# Side-chain swaps in a minibinder for a YCII-related protein

The target, a YCII-related domain-containing protein from Bacillales: MRSFLVLLGNKQTGSLREDLLEQHVQHLEAMSRLGCLRLCGPFTDGDGAVMVFSGRSAEEVEDWVMQDPFIKERYYASYDIKEFTEANESNRWLMGEPEA

The starting binder, 93 residues long: SKEEAIEEFISILRELIEAAEEEDSDLLKELLERMLEIVESGEAPLAEMGILANTAMGAVKRSKLYDPEIEERIRRLQERIARLQAEEAAAAQ

The site is mostly helical. The target's Ala30, Met31, Leu34 and Trp64 offer a nonpolar patch, bordered by Arg33, Arg56, Glu59, Glu60, Asp63 and Gln67. The starting binder meets it mainly with helix 3.

All structures here are computer models, and every outcome is a prediction from them, not a measurement. Each variant is compared with the template, the best design so far. Swaps are always in the binder.

## Gly58Asp and Arg62Lys

Gly58Asp with Arg62Lys ranks far worse, and the model cannot place the binder reliably. In the template, Gly58 grazes the target's Asp63, while Arg62 forms a salt bridge with it and leans on Glu59. Lysine keeps the charge, but aspartate may be repelled by this acidic edge.

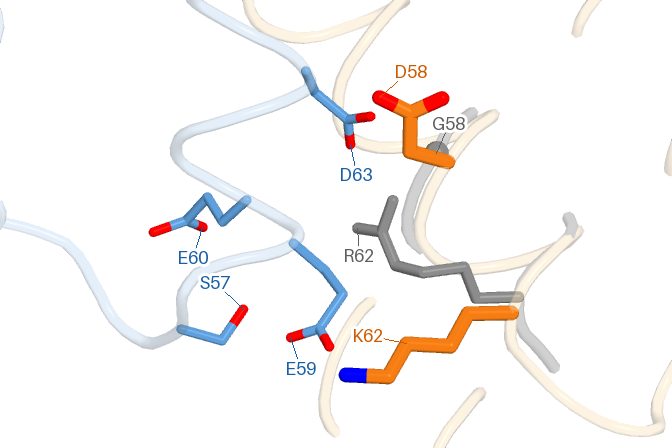
Gly58Asp and Arg62Lys overlaid on the template pose near the target's Glu59, Glu60 and Asp63, with old side chains gray, new ones orange and target residues blue. These views use one predicted model apiece and draw its polar contacts as dashes; a bond that most other predictions lack is treated as absent in the text.

## Ile6Pro, Thr55Leu and Gly58Ile

Ile6Pro, Thr55Leu and Gly58Ile together rank far worse, with no dependable binding position. Leucine cannot make Thr55's hydrogen bond to the target's Trp64, isoleucine may crowd Asp63, and proline could disrupt helix 1. Any of these might be responsible.

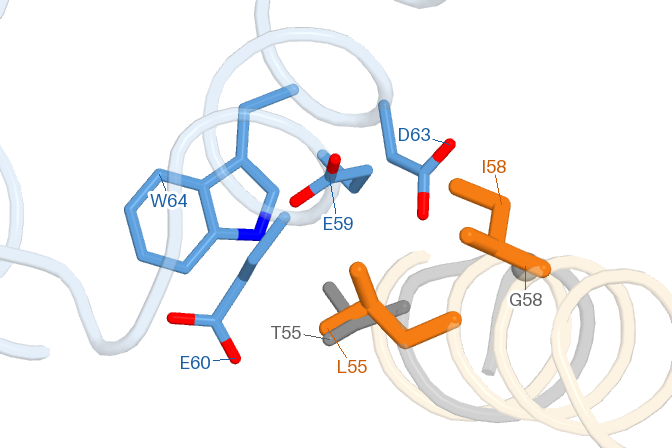
Thr55Leu and Gly58Ile overlaid on the template pose beside the target's Glu60, Asp63 and Trp64.

## Arg14Phe, Leu28Pro and Gly50Ala

The variant with Arg14Phe, Leu28Pro and Gly50Ala ranks better and becomes the template. Phe14 lies against the target's Arg56, which Arg14 only brushed, and removing a like charge may help. Ala50 gains a backbone hydrogen bond to Gln67, perhaps because alanine steadies helix 3. The binder's Asn54 also bonds to the backbone of Asp63. Pro28, in a loop, makes no lasting contact.

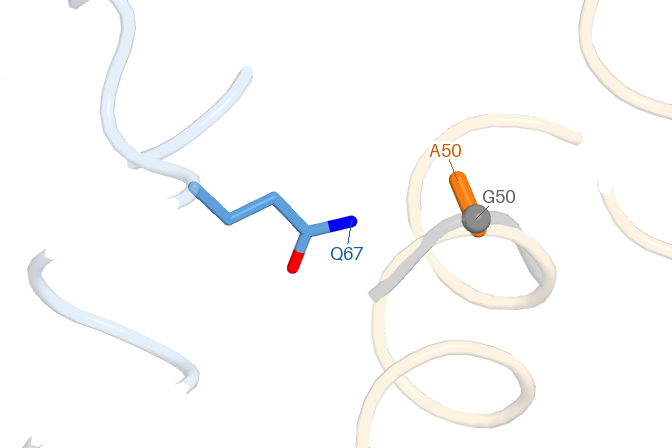
Gly50Ala beside the target's Gln67.

## Ile17Arg, Glu48Pro and Leu52Asn

With Ile17Arg, Glu48Pro and Leu52Asn, the design ranks far worse and its placement becomes uncertain. Proline removes Glu48's salt bridge to the target's Arg33 and may distort helix 3. Asparagine puts a polar group where Leu52 covered the target's Leu34, and Arg17 brings positive charge near Arg56.

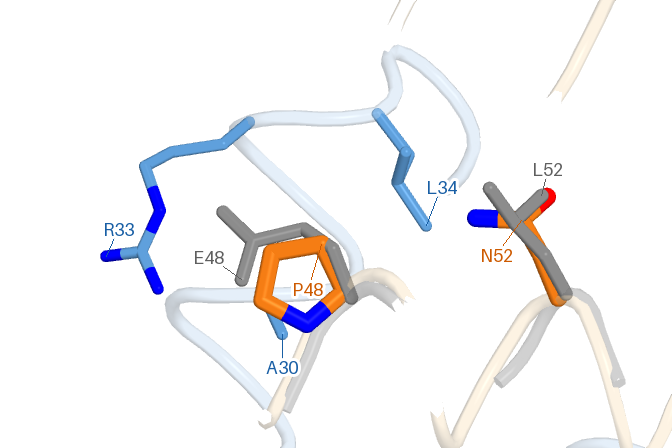
Glu48Pro and Leu52Asn overlaid on the template pose by the target's Ala30, Arg33 and Leu34.

## Ile10Asn, Ile51Glu and Leu52Arg

Combining Ile10Asn, Ile51Glu and Leu52Arg gives a far worse rank and no trustworthy complex. In the template, Ile51 nestles among the target's His27, Ala30, Met31 and Leu34, with Leu52 also on Leu34 and Ile10 just reaching it. Burying charges against this greasy surface is probably costly.

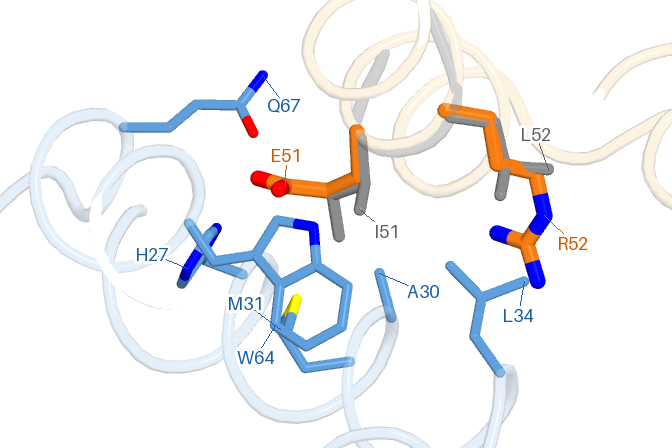
Ile51Glu and Leu52Arg overlaid on the template pose at the target's His27, Ala30, Met31 and Leu34.

## Ile6Ser, Ala50Leu and Gly58Ala

Ile6Ser, Ala50Leu and Gly58Ala rank far worse as a set. Leu50 only skims the target's Gln67, without Ala50's backbone bond. The binder's Asn54 loses its bond to Asp63, Thr55 leaves Glu60, and Ser6 drops a faint contact with Leu34. Added bulk at 50 or 58 may hold helix 3 off the surface.

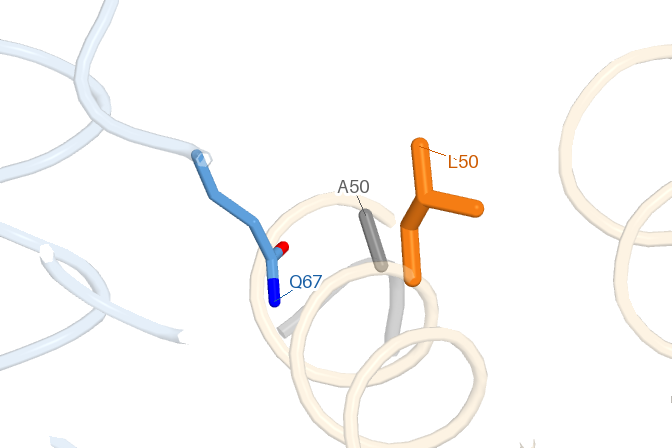
Ala50Leu next to the target's Gln67.

## Glu22Gly, Thr55Val and Ala56Leu

The swaps Glu22Gly, Thr55Val and Ala56Leu rank far worse. The binder shifts, and Val55 rests on the target's Leu34 and Trp64 without threonine's hydrogen bond. Helix 1 gains contacts with Arg33 and Leu34, while the Phe14–Arg56 and Ala50–Gln67 contacts disappear. Binder positions 22 and 56 make no regular target contact, so any harm from them is probably indirect.

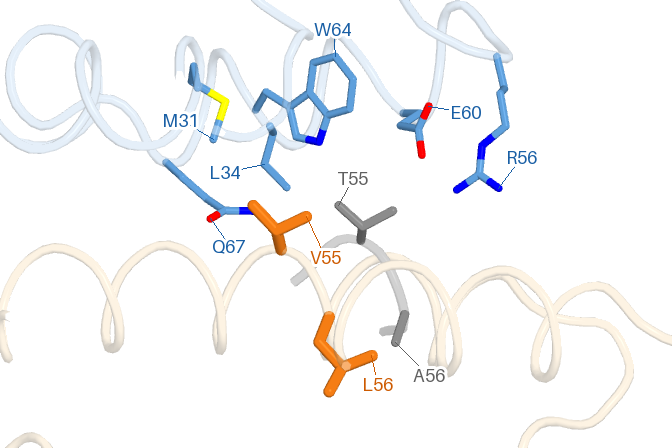
Thr55Val and Ala56Leu with the target's Leu34, Glu60 and Trp64.

## Glu48Gln and Arg62Ser

Glu48Gln plus Arg62Ser ranks far worse, leaving the binder without a convincing placement. Glutamine keeps glutamate's shape but cannot form its salt bridge with the target's Arg33, and serine gives up the one with Asp63. This suggests that at least one of these charge pairs matters.

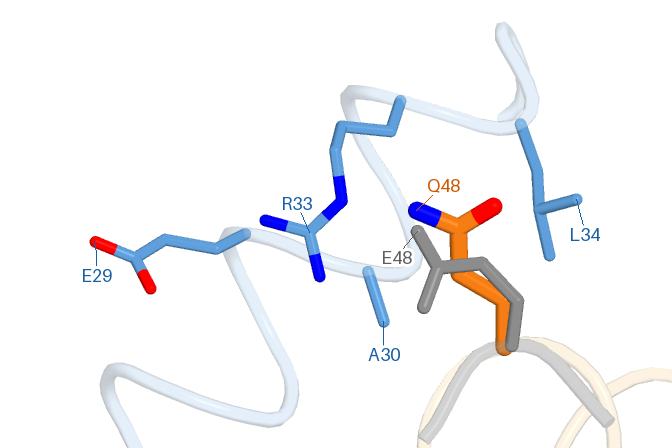
Glu48Gln overlaid on the template pose near the target's Ala30, Arg33 and Leu34.

## Ile51Val, Thr55Val and Leu65Glu

With Ile51Val, Thr55Val and Leu65Glu, the variant ranks better and is carried forward. The binder settles differently: the shorter Val51 keeps only the target's Ala30, and Val55 trades Glu60 and Trp64 for Leu34. The binder's Asp26 and Pro28 now meet Arg56, and Leu31 of helix 2 reaches Leu34, while the Phe14–Arg56 and Ala50–Gln67 contacts go. Glu65 stays clear of the target.

The newly engaged loop and helix 2 may explain the gain. Thr55Val also appeared in a far worse variant, so the accompanying swaps evidently matter.

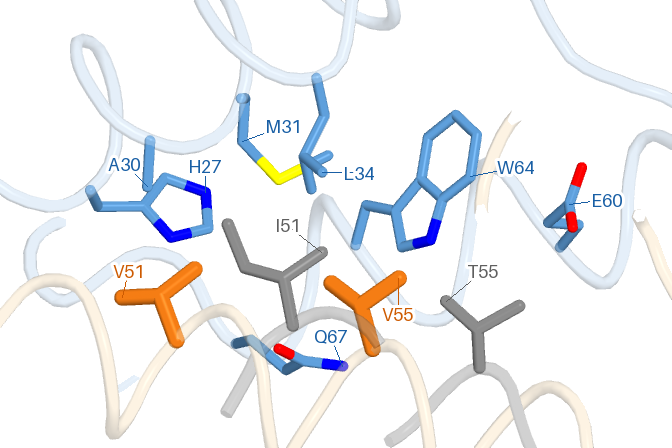
Ile51Val and Thr55Val among the target's Ala30, Leu34, Glu60 and Trp64.

## Val51Ile, Asn54Asp and Val60Ile

Val51Ile, Asn54Asp and Val60Ile yield a far worse rank, with no reliable docked arrangement. Isoleucine occupied position 51 in earlier templates, and Val60 makes no persistent target contact. One suspect is Asp54, which replaces a neutral residue lightly touching the target's Gln67 with a negative charge near the acidic edge.

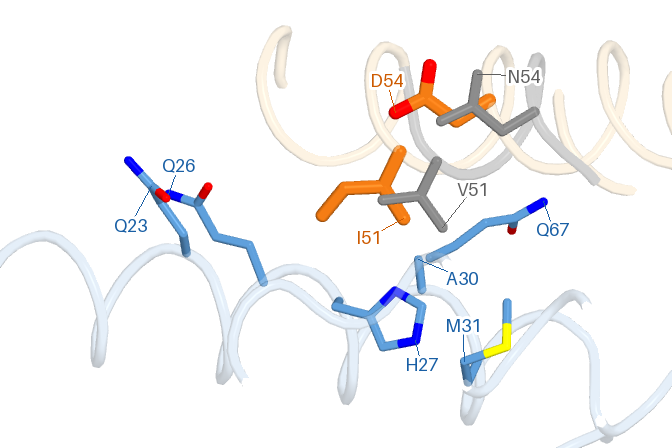
Val51Ile and Asn54Asp near the target's His27, Ala30 and Gln67.

## Ala47Asn and Val51Gln

Ala47Asn paired with Val51Gln ranks far worse, and the model finds no clear fit. The template's Ala47 sits against the target's Gln26, and Val51 against Ala30. Larger, polar amides may lack room or hydrogen-bond partners there.

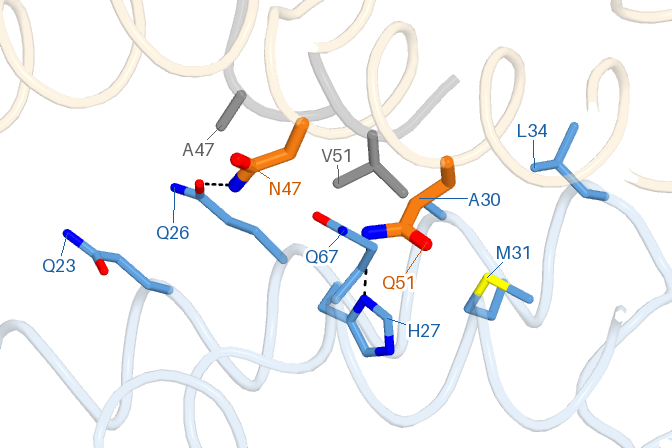
Ala47Asn and Val51Gln near the target's Gln26, His27 and Ala30.

## Val51Ile and Leu52Phe

Val51Ile with Leu52Phe ranks better, making this the new template. Ile51 extends from the target's Ala30 to Gln26 and His27, and Phe52 covers Ala30 as well as Leu34. The binder's Leu31 moves from Leu34 to Cys36 and Trp64, and its Arg34 switches a hydrogen bond from the backbone of Leu34 to that of Arg33.

Fuller nonpolar packing is a likely reason, though neither swap is isolated. The result also shows that Ile51 is compatible with Val55, pointing to Asp54 or Ile60 in the earlier setback.

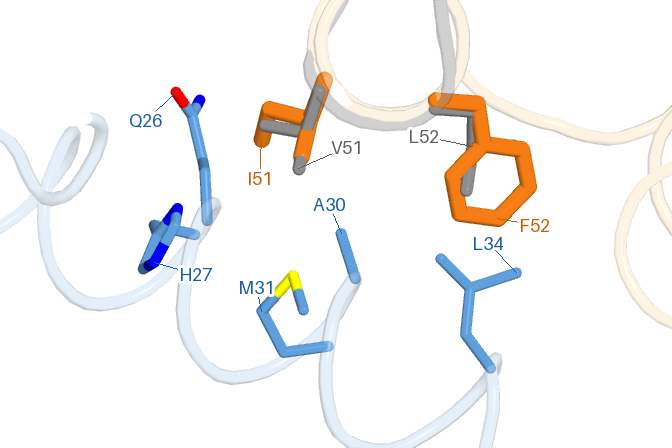
Val51Ile and Leu52Phe by the target's Gln26, His27, Ala30 and Leu34.

## Ile6Ala and Pro45Leu

Ile6Ala and Pro45Leu rank far worse, and the binder's position is no longer well defined. Neither original residue consistently touches the target, so contacts do not explain this. The swaps may disturb the binder's own fold.

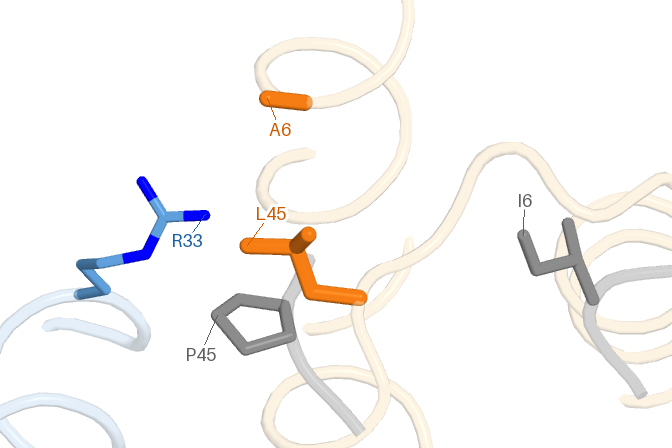
Ile6Ala and Pro45Leu overlaid on the template pose, with the target's Arg33.

## Leu27Glu, Ala47Met and Glu48Gly

Together, Leu27Glu, Ala47Met and Glu48Gly rank far worse. Glu27 touches the target's Met1 and Arg56, and Met47 adds Gln23 to its contact with Gln26. However, the backbone bonds from binder residues 26 and 27 to Arg56 vanish, Gly48 cannot pair with Arg33, and Leu31 leaves Trp64. These losses apparently outweigh the new packing.

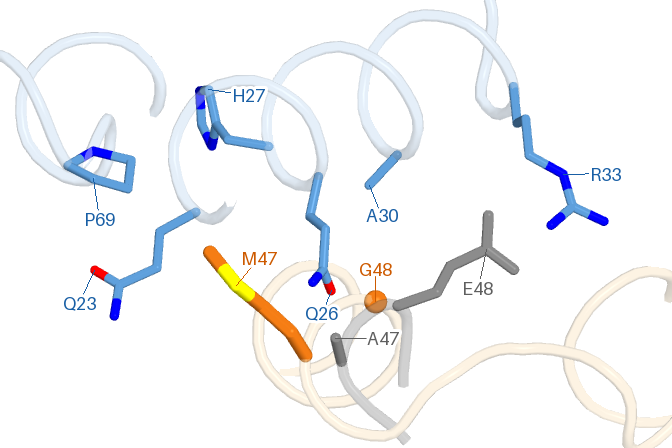
Ala47Met and Glu48Gly with the target's Gln23, Gln26 and Arg33.

## Pro28Ser, Leu31Met and Arg34Tyr

Pro28Ser, Leu31Met and Arg34Tyr give a variant that ranks worse. Ser28 still meets the target's Arg56. Met31 keeps Cys36 but exchanges Trp64 for Leu34, and Tyr34 lies on Leu34 and Gly35 without arginine's hydrogen bond to the Arg33 backbone. The binder's Ile51 also slips off His27. Much of the packing survives, which may explain the milder drop.

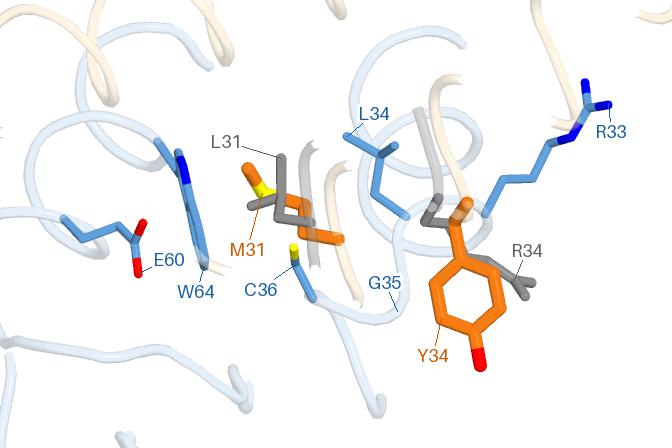
Leu31Met and Arg34Tyr near the target's Arg33, Leu34, Cys36 and Trp64.

## Lys29Glu, Asn54Asp and Val55Leu

Lys29Glu, Asn54Asp and Val55Leu rank far worse, with no credible placement. In the template, Val55 fits among the target's Met31, Leu34 and Trp64, Asn54 makes a backbone hydrogen bond with Gln67, and Lys29 hardly reaches Arg56. Leucine may be too large for that space, and aspartate again brings charge toward the acidic edge.

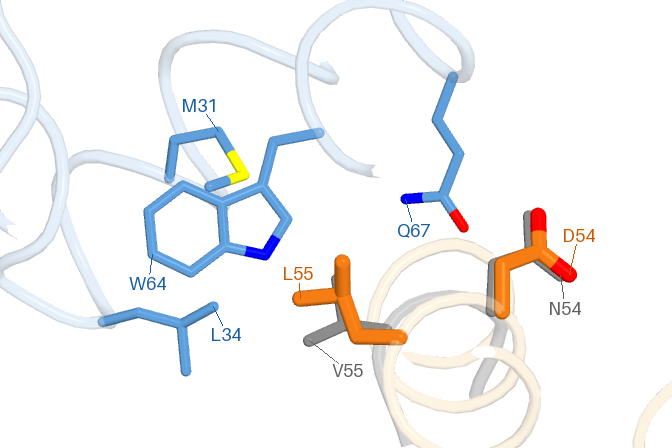
Asn54Asp and Val55Leu by the target's Met31, Leu34, Trp64 and Gln67.

## The resulting design

The best design is the Val51Ile and Leu52Phe variant: SKEEAIEEFISILFELIEAAEEEDSDLPKELLERMLEIVESGEAPLAEMAIFANVAMGAVKRSKEYDPEIEERIRRLQERIARLQAEEAAAAQ

It ranks far better than the start, and its interface is predicted with confidence. It carries Arg14Phe, Leu28Pro, Gly50Ala, Leu52Phe, Thr55Val and Leu65Glu, with position 51 back at isoleucine.

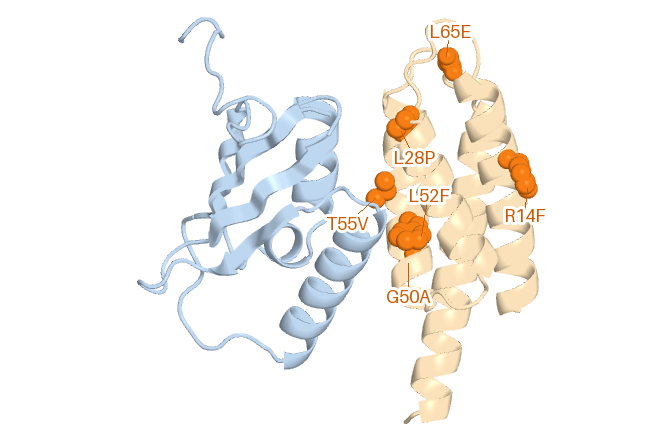
The final complex, with the target pale blue, the binder pale orange and side chains that differ from the start as orange spheres.

## What the target asks of a binder

Because swaps came in groups, these preferences are inferred. The predictions favor a nonpolar center on helix 3: Ile51 against the target's Gln26, His27 and Ala30, Phe52 over Ala30 and Leu34, and a compact Val55 among Met31, Leu34 and Trp64. They favor complementary charges on either side, with the binder's Glu48 facing Arg33 and its Arg62 facing Asp63.

The preferred model also engages helix 2, with Leu31 on the target's Cys36 and Trp64, Met35 on Leu34, and Arg34 bonding to the Arg33 backbone. The binder loop from Asp26 to Pro28 holds Arg56, largely through backbone hydrogen bonds.

The predictions favor keeping binder positions 47, 50 and 58 small, and leaving Ile6 and Pro45 alone. They argue against polar or charged residues at 51 and 52, aspartate at 54, leucine at 55, and removing the charge at 48 or 62.